The binder covers a patch of strands, with flanking helices and loops, on an unannotated protein from a freshwater metagenome; the sequence may be a single domain of that protein. The binder is a 65-residue minibinder that lays one strand against the target between two helices of its own. All structures and binding effects here come from computation, not experiment.

Target sequence: MSLAWIENQGERILPVFTGVSELMAWNPQARPLRGESAEVVAASLAEGAVGVLVNPEGQAFSITGAAARSIALGYRLYPQWQDPVIEEALERALEGEPIATAFLQAPPPEDLVDLVVVLVMIPDTEIAVRVMEKLRADPVVTVRLERGIDLAVLPVLEG

Starting binder: NFLSDEEFKKRLSAFFEALESGGDASLIVPKPSFYIAMPPDEDTEGLSDEEAWKLFLEEFGAAAQ

Structure prediction before any mutation:
């Protein structure tokens, strides 16, 4: 089957649309086909294009680079502190550690990090450092974060 | 459930602006989808939307085809 490509300066990009009206404004001769964004973006990248161009006839914008790769890999676009794939990396970093609860939080606006990891634990510097080293080295975290991770420890009281 | 077209555009615009500024570029879209434009084509003539989508996945959805 044929796809409609846009060529720009020797590169290809796939036009995509948020609605049929936007598609018809771009090409009234084309048949609309609706599909999951992950599969559409993945197909574009697999064909060697740079990504997708949303609503070329409207307020157009492109999705390329890291955002396109994230969507194509089936990642939902979440805030990093709500990203289930980053949560799985945290779970891996906690394996074998005496930490009952941990979670992710949004960073304060003034901080230059992507997220905060909260460990609910009896304070122990060696354990906290070990967990954070494992998390920061995780390939998932490396790909999905740019600035880094801060740590907060919420102390658990012994009854 | 899909977001309305207006809300989807707004969230994608915010995402793009965040990427350009180097800020947090995360976006929450519960079930994002796109329409793609299929030019007139013998291979898809007469197919239902479901059949055409299946053909799309067979031709482009496999790793590097």
């Amino acid at each position: 089957m044929s796809l409609a490509w846009i060529e720009n300066q020797g590169e290809r990009i796939l036009p995509v649309f948020t609605g049929v009206s936007e598609l018809m404004a771009w090409n009234p001769q084309a048949r609309p086909l609706r599909g999951e964004s992950a599969e559409v973006v993945a197909a574009s990248l697999a064909e060697g294009a740079v990504g997708v161009l949303v609503n070329p006839e409207g307020q157009a914008f492109s999705i390329t680079g890291a955002a396109a790769r994230s969507i194509a890999l089936g990642y939902r676009l979440y805030p990093q502190w709500q990203d289930p794939v980053i949560e799985e990396a945290l779970e891996r970093a906690l394996e074998g550690e005496p930490i009952a609860t941990a979670f992710l939080q949004a960073p304060p606006p003034e901080d230059l990090v992507d997220l905060v990891v909260v460990l609910v634990m009896i304070p122990d510097t060696e354990i906290a450092v070990r967990v954070m080293e494992k998390l920061r080295a995780d390939p998932v975290v490396t790909v999905r974060l740019e600035r880094g991770i801060d740590l907060a420890v919420l102390p658990v009281l012994e009854g | 459930n899909f977001l309305s077209d207006e809300e989807f555009k707004k969230r994608l615009s915010a995402f793009f602006e965040a990427l350009e500024s180097g800020g947090d570029a995360s976006l929450i879209v519960p079930k994002p989808s796109f329409y793609i434009a299929m030019p007139p084509d013998e291979d898809t003539e007469g197919l239902s939307d479901e059949e055409a989508w299946k053909l799309f996945l067979e031709e482009f959805g496999a790793a590097a085809q």

Each variant is compared with the baseline, the best design up to that point. Substituted residues belong to the binder, and the residues they contact belong to the target.

## Variant 1: Pro32Ser and Met38Val

Pro32, just before the binder's strand, packs on target Ser37 and makes backbone hydrogen bonds with it. Met38, within the strand, packs on Met1, Arg31 and Leu33. Predicted binding after these substitutions is stronger, and both are carried forward. Ser32 adds a side-chain hydrogen bond to Ser37, while Val38 keeps the backbone pairing with Arg31 and the Leu33 contact. The added bond and valine's preference for strands may both help.

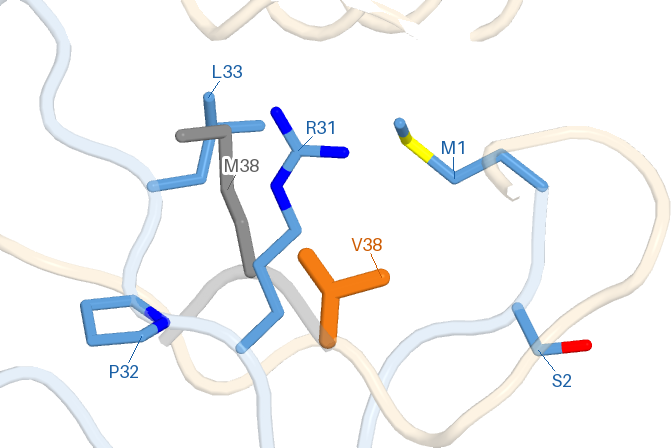
Met38Val near target Met1, Arg31 and Leu33, with the old side chain gray, the new one orange and target residues blue. Throughout, dashed lines are the polar contacts of just the one model drawn; some don't hold up in repeat predictions, and the text doesn't count them.

## Variant 2: Phe34Met and Phe56Thr

Strand residue Phe34 packs on target Val16, Ser37 and Val54, and Phe56, in the second helix, on Met1, Leu3 and Ala43. Put simply, the pair is predicted to make the binder stick far less tightly. No reliable pose emerges, plausibly because two aromatic rings leave largely nonpolar sites together.

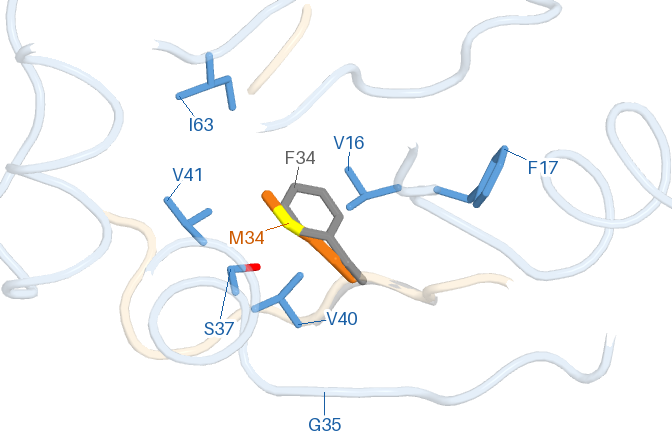
Phe34Met near target Val16, Ser37 and Val40.

## Variant 3: Ala37Leu and Pro39Trp

Strand residue Ala37 touches target Leu23 and Trp26, and loop residue Pro39 touches Leu3 and Ala4. With these substitutions, the modelled complex seems more loosely bound. Leu37 additionally reaches Ala4, Phe17 and Ala30, and Trp39 lies against Ser2, Ala4, Asn27 and Ala30. However, binder Ser32 loses its side-chain hydrogen bond, suggesting that the added bulk disturbs the strand's seating.

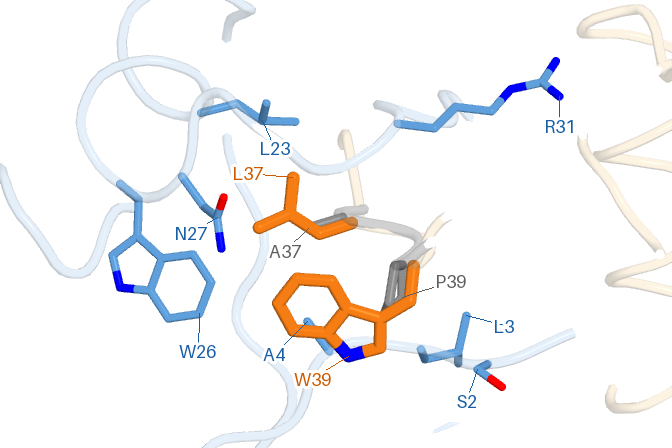
Ala37Leu and Pro39Trp near target Ala4, Leu23 and Trp26.

## Variant 4: Leu12Phe and Asp24Asn

Leu12, in the first helix, packs on target Phe61 and Ile63, and loop residue Asp24 hydrogen-bonds to Gln82. In summary, the prediction is a neutral change, and the baseline stays. Phe12 and Asn24 keep those interactions, so the nonpolar site apparently accepts a ring and the hydrogen bond needs no charge.

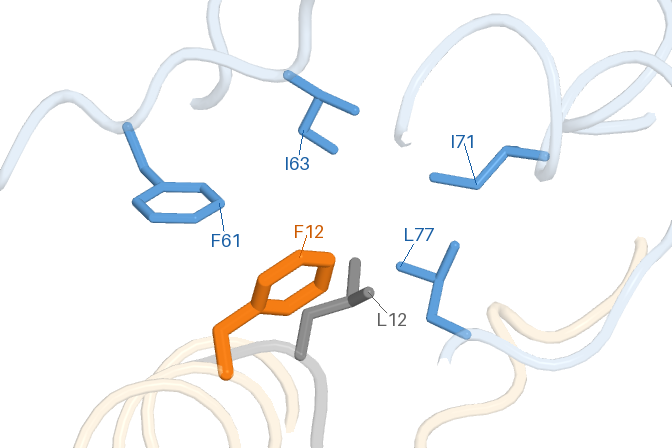
Leu12Phe near target Phe61 and Ile63.

## Variant 5: Leu27Ile and Leu47Asn

Leu27 packs on target Leu77 and pairs with its backbone, while the backbone of Leu47 hydrogen-bonds to Arg31. Computed binding after these loop substitutions is much weaker, and the binder's placement becomes uncertain. Branching near the backbone at 27, or lost hydrophobicity at 47, may distort a loop.

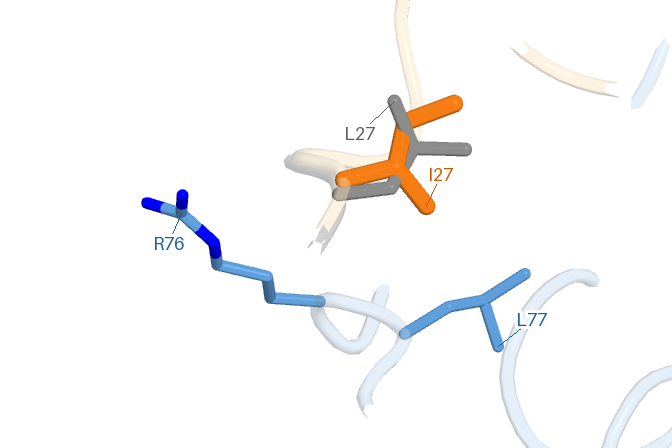
Leu27Ile near target Arg76 and Leu77.

## Variant 6: Leu12Tyr and Ile36Glu

Leu12 rests on target Phe61 and Ile63. Strand residue Ile36 pairs with the Leu33 backbone and packs on Leu33 and Val40. Put simply, this binder is expected to stick much less tightly. The model gives no dependable arrangement. Since position 12 tolerates phenylalanine, burying a glutamate among nonpolar residues is the likelier cause, though the tyrosine hydroxyl may contribute.

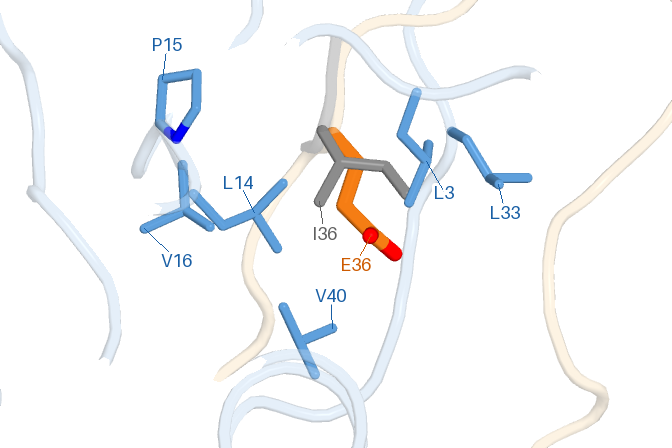
Ile36Glu near target Leu33 and Val40.

## Variant 7: Leu27Gly and Phe34Gln

Leu27 lies against target Leu77, and Phe34 against Val16, Ser37 and Val54. With these substitutions, the predicted complex seems far more loosely bound. The pose shifts: Gly27 leaves Leu77 and pairs with the Arg76 backbone, while Gln34 keeps its backbone pairing with Gly35 but loses Val54. Backbone bonds apparently cannot make up for the missing hydrophobic packing.

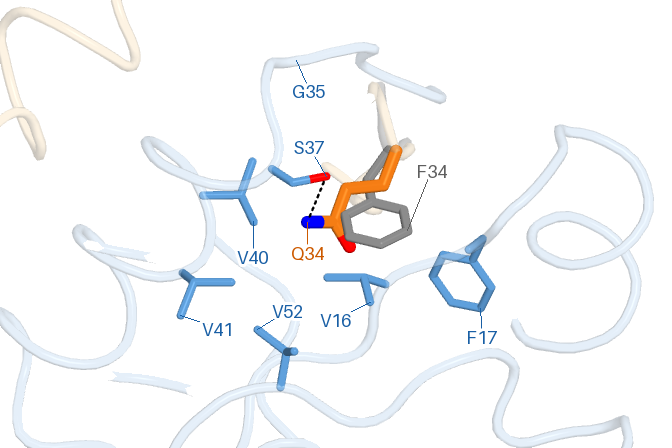
Phe34Gln near target Val16, Gly35 and Ser37.

## Variant 8: Asp49Glu and Leu55Phe

In the second helix, Asp49 forms a salt bridge with target Arg31, and Leu55 packs on Met1. The computed result is a large setback. No convincing complex forms, although charge and hydrophobicity are preserved. The larger side chains may fit poorly, but the contacts do not settle this.

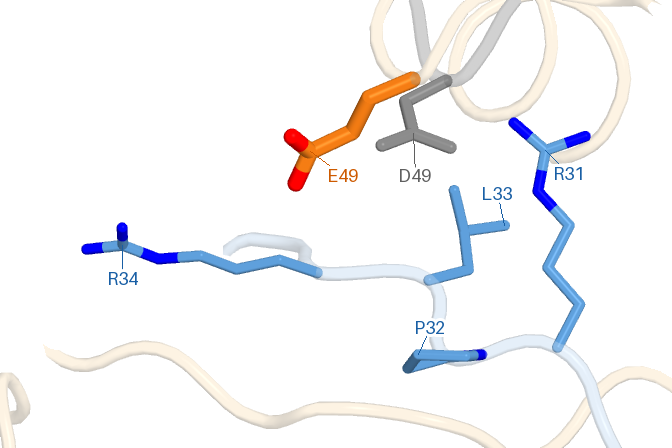
Asp49Glu near target Arg31.

## Variant 9: Lys9Arg and Asp24Glu

Lys9, in the first helix, packs on target Phe61, and Asp24 hydrogen-bonds to Gln82. Predicted binding after these substitutions is about the same, so neither is kept. Arg9 contacts Thr18 instead, and Glu24 only grazes Gln82, suggesting that neither original contact is essential.

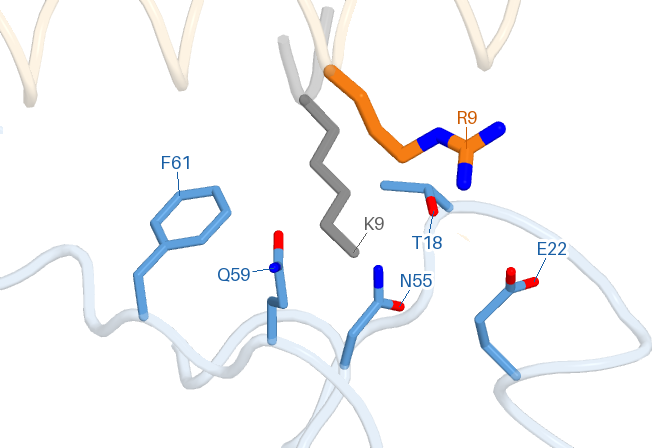
Lys9Arg near target Thr18, Glu22 and Phe61.

## Variant 10: Phe8Met and Ala37Leu

Phe8, in the first helix, packs on target Ser37, and Ala37 on Leu23 and Trp26. Put simply, the modelled binder sticks far less tightly. Met8 makes no persistent target contact, and Leu37 touches Ala4, Trp26, Asn27 and Ala30 but not Leu23. The loop after the first helix loses hydrogen bonds to Arg76, Leu77 and Gln82. Both Leu37 variants fare worse, which hints at crowding without isolating it.

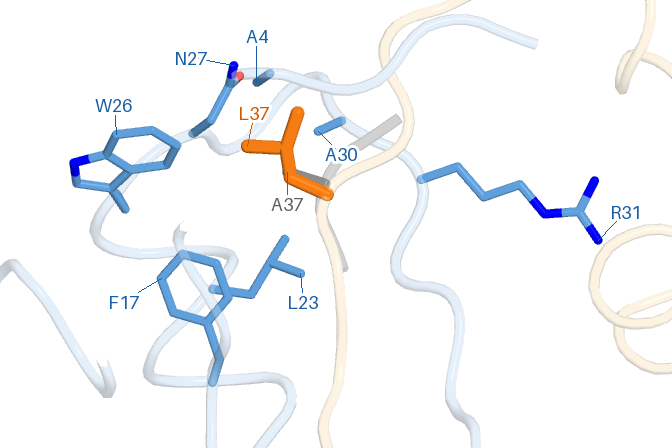
Ala37Leu near target Ala4, Trp26 and Ala30.

## Variant 11: Lys31Asp and Val38Phe

Binder Lys31 only brushes target Glu36, while Val38 pairs with the backbone of target Arg31 and packs on Leu33. With these substitutions, the computed complex seems much more loosely bound. Its geometry is unresolved. Asp31 could repel Glu36, and a rigid ring may not fit where valine and flexible methionine do.

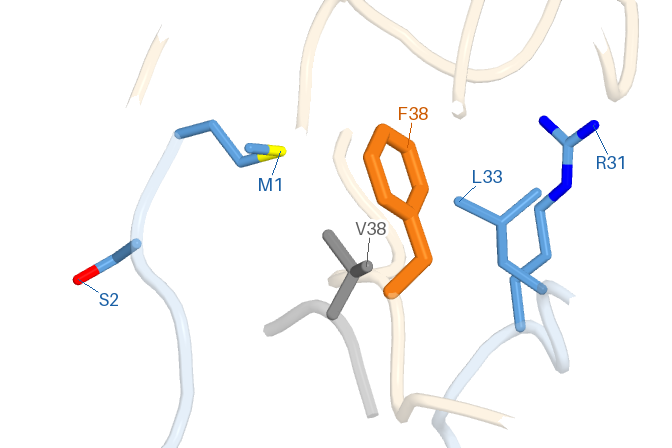
Val38Phe near target Met1, Arg31 and Leu33.

## Variant 12: Ile28Asn and Phe60Tyr

Loop residue Ile28 packs on target Arg76, and Phe60, in the second helix, on Met1, Leu3, Ala43 and Glu47. Overall, the predicted change is neutral, and the baseline stands. Asn28 still touches Arg76. Tyr60 stays on Leu3 and Glu47 and hydrogen-bonds to the Met1 backbone, perhaps offsetting the packing it loses.

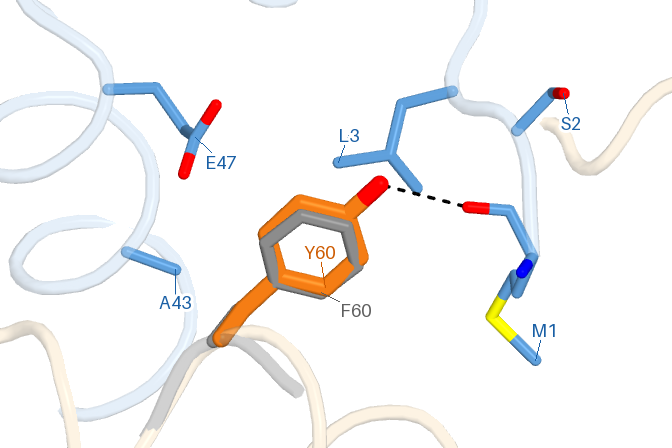
Phe60Tyr near target Met1, Leu3 and Glu47.

## Variant 13: Ser26Gln and Phe60Ser

Loop residue Ser26 hydrogen-bonds to target Arg76 and packs on Tyr78, while Phe60 covers Met1, Leu3, Ala43 and Glu47. Expected binding after these substitutions is far weaker, with no well-defined pose. Serine, unlike tyrosine, probably leaves the surface under position 60 uncovered, and Gln26 may be too long for its site.

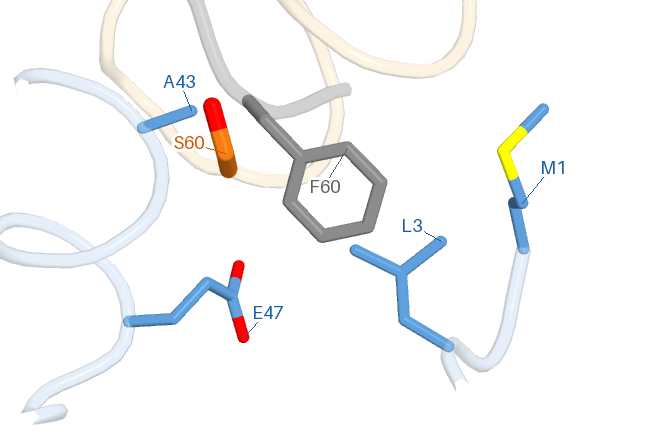
Phe60Ser near target Met1, Leu3, Ala43 and Glu47.

## Variant 14: Phe34Pro and Tyr35Asn

Phe34 pairs with the backbone of target Gly35. Tyr35 pairs with Phe17 and packs on residues including Thr18, Val20 and Arg34. Put simply, the binder is predicted to stick much less tightly. It cannot be placed reliably, probably because two rings are lost and proline lacks the amide hydrogen used in strand pairing.

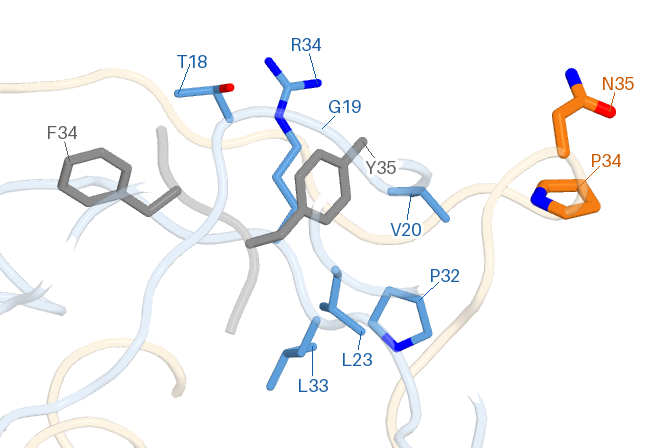
Phe34Pro and Tyr35Asn, laid onto the baseline pose, near target Thr18, Val20 and Arg34.

## Variant 15: Gly22Pro and Pro40Ile

Loop residues Gly22 and Pro40 make only glancing contact with target Trp81 and Gln29, respectively. With these substitutions, the modelled complex seems more loosely bound. Pro22 has no lasting target contact, and Ile40 skims Gln29 and Arg31. Binder Asp24 and Ala25 lose their contacts with Gln82 and Pro79, suggesting that proline reshapes their loop.

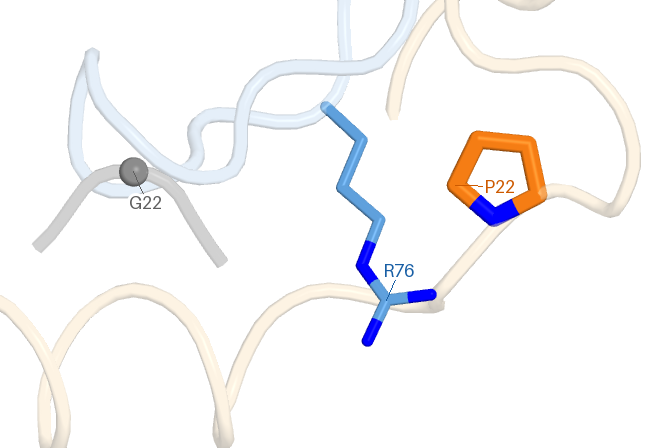
Gly22Pro near target Arg76, with the baseline binder laid onto the variant's pose.

## Variant 16: Pro30Asp and Ala52Leu

Loop residue Pro30 has no consistent target contact, and Ala52, in the second helix, touches Leu33. In summary, the prediction is a large improvement, and both substitutions are kept. Leu52 spans Met1, Arg31 and Leu33, while Asp30 stays off the target. Salt bridges also appear from binder Asp5 to Arg34 and from binder Lys9 to Glu22. Leucine plausibly fills spare nonpolar space, although Asp30 may help indirectly.

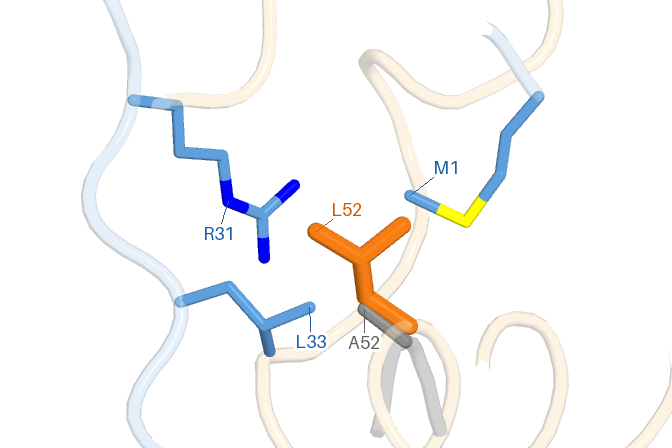
Ala52Leu near target Met1, Arg31 and Leu33.

## Requirements of the target

The best design carries Pro30Asp, Pro32Ser, Met38Val and Ala52Leu. It has a confidently modelled interface and is predicted to bind far better than the starting binder.

Final binder: NFLSDEEFKKRLSAFFEALESGGDASLIVDKSSFYIAVPPDEDTEGLSDEELWKLFLEEFGAAAQ

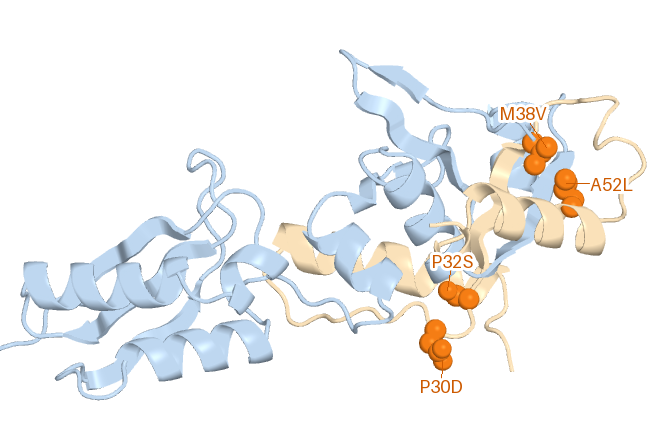
The final complex, with the target pale blue, the binder pale orange and the substituted side chains as orange spheres.

Because substitutions come in pairs, preferences at single positions are inferences. The predictions favor a binder strand that pairs with target Phe17, Arg31, Leu33 and Gly35. It carries aromatic rings at 34 and 35, a hydrophobic residue at 36, alanine at 37 and valine at 38, with Ser32 hydrogen-bonding to target Ser37.

Around the strand, they favor Leu52 and aromatic residues at 56 and 60 over target Met1, Leu3 and Leu33, Asp49 beside Arg31, Leu27 on Leu77, and leucine or phenylalanine at 12 against Phe61. Binder positions 9, 24 and 28 appear more tolerant.

The predictions disfavor charge or proline in the strand's hydrophobic core, extra bulk at 37 to 39, removal of the interface rings, and proline at 22. Added bulk appears useful only where the target leaves room, as it seems to at position 52.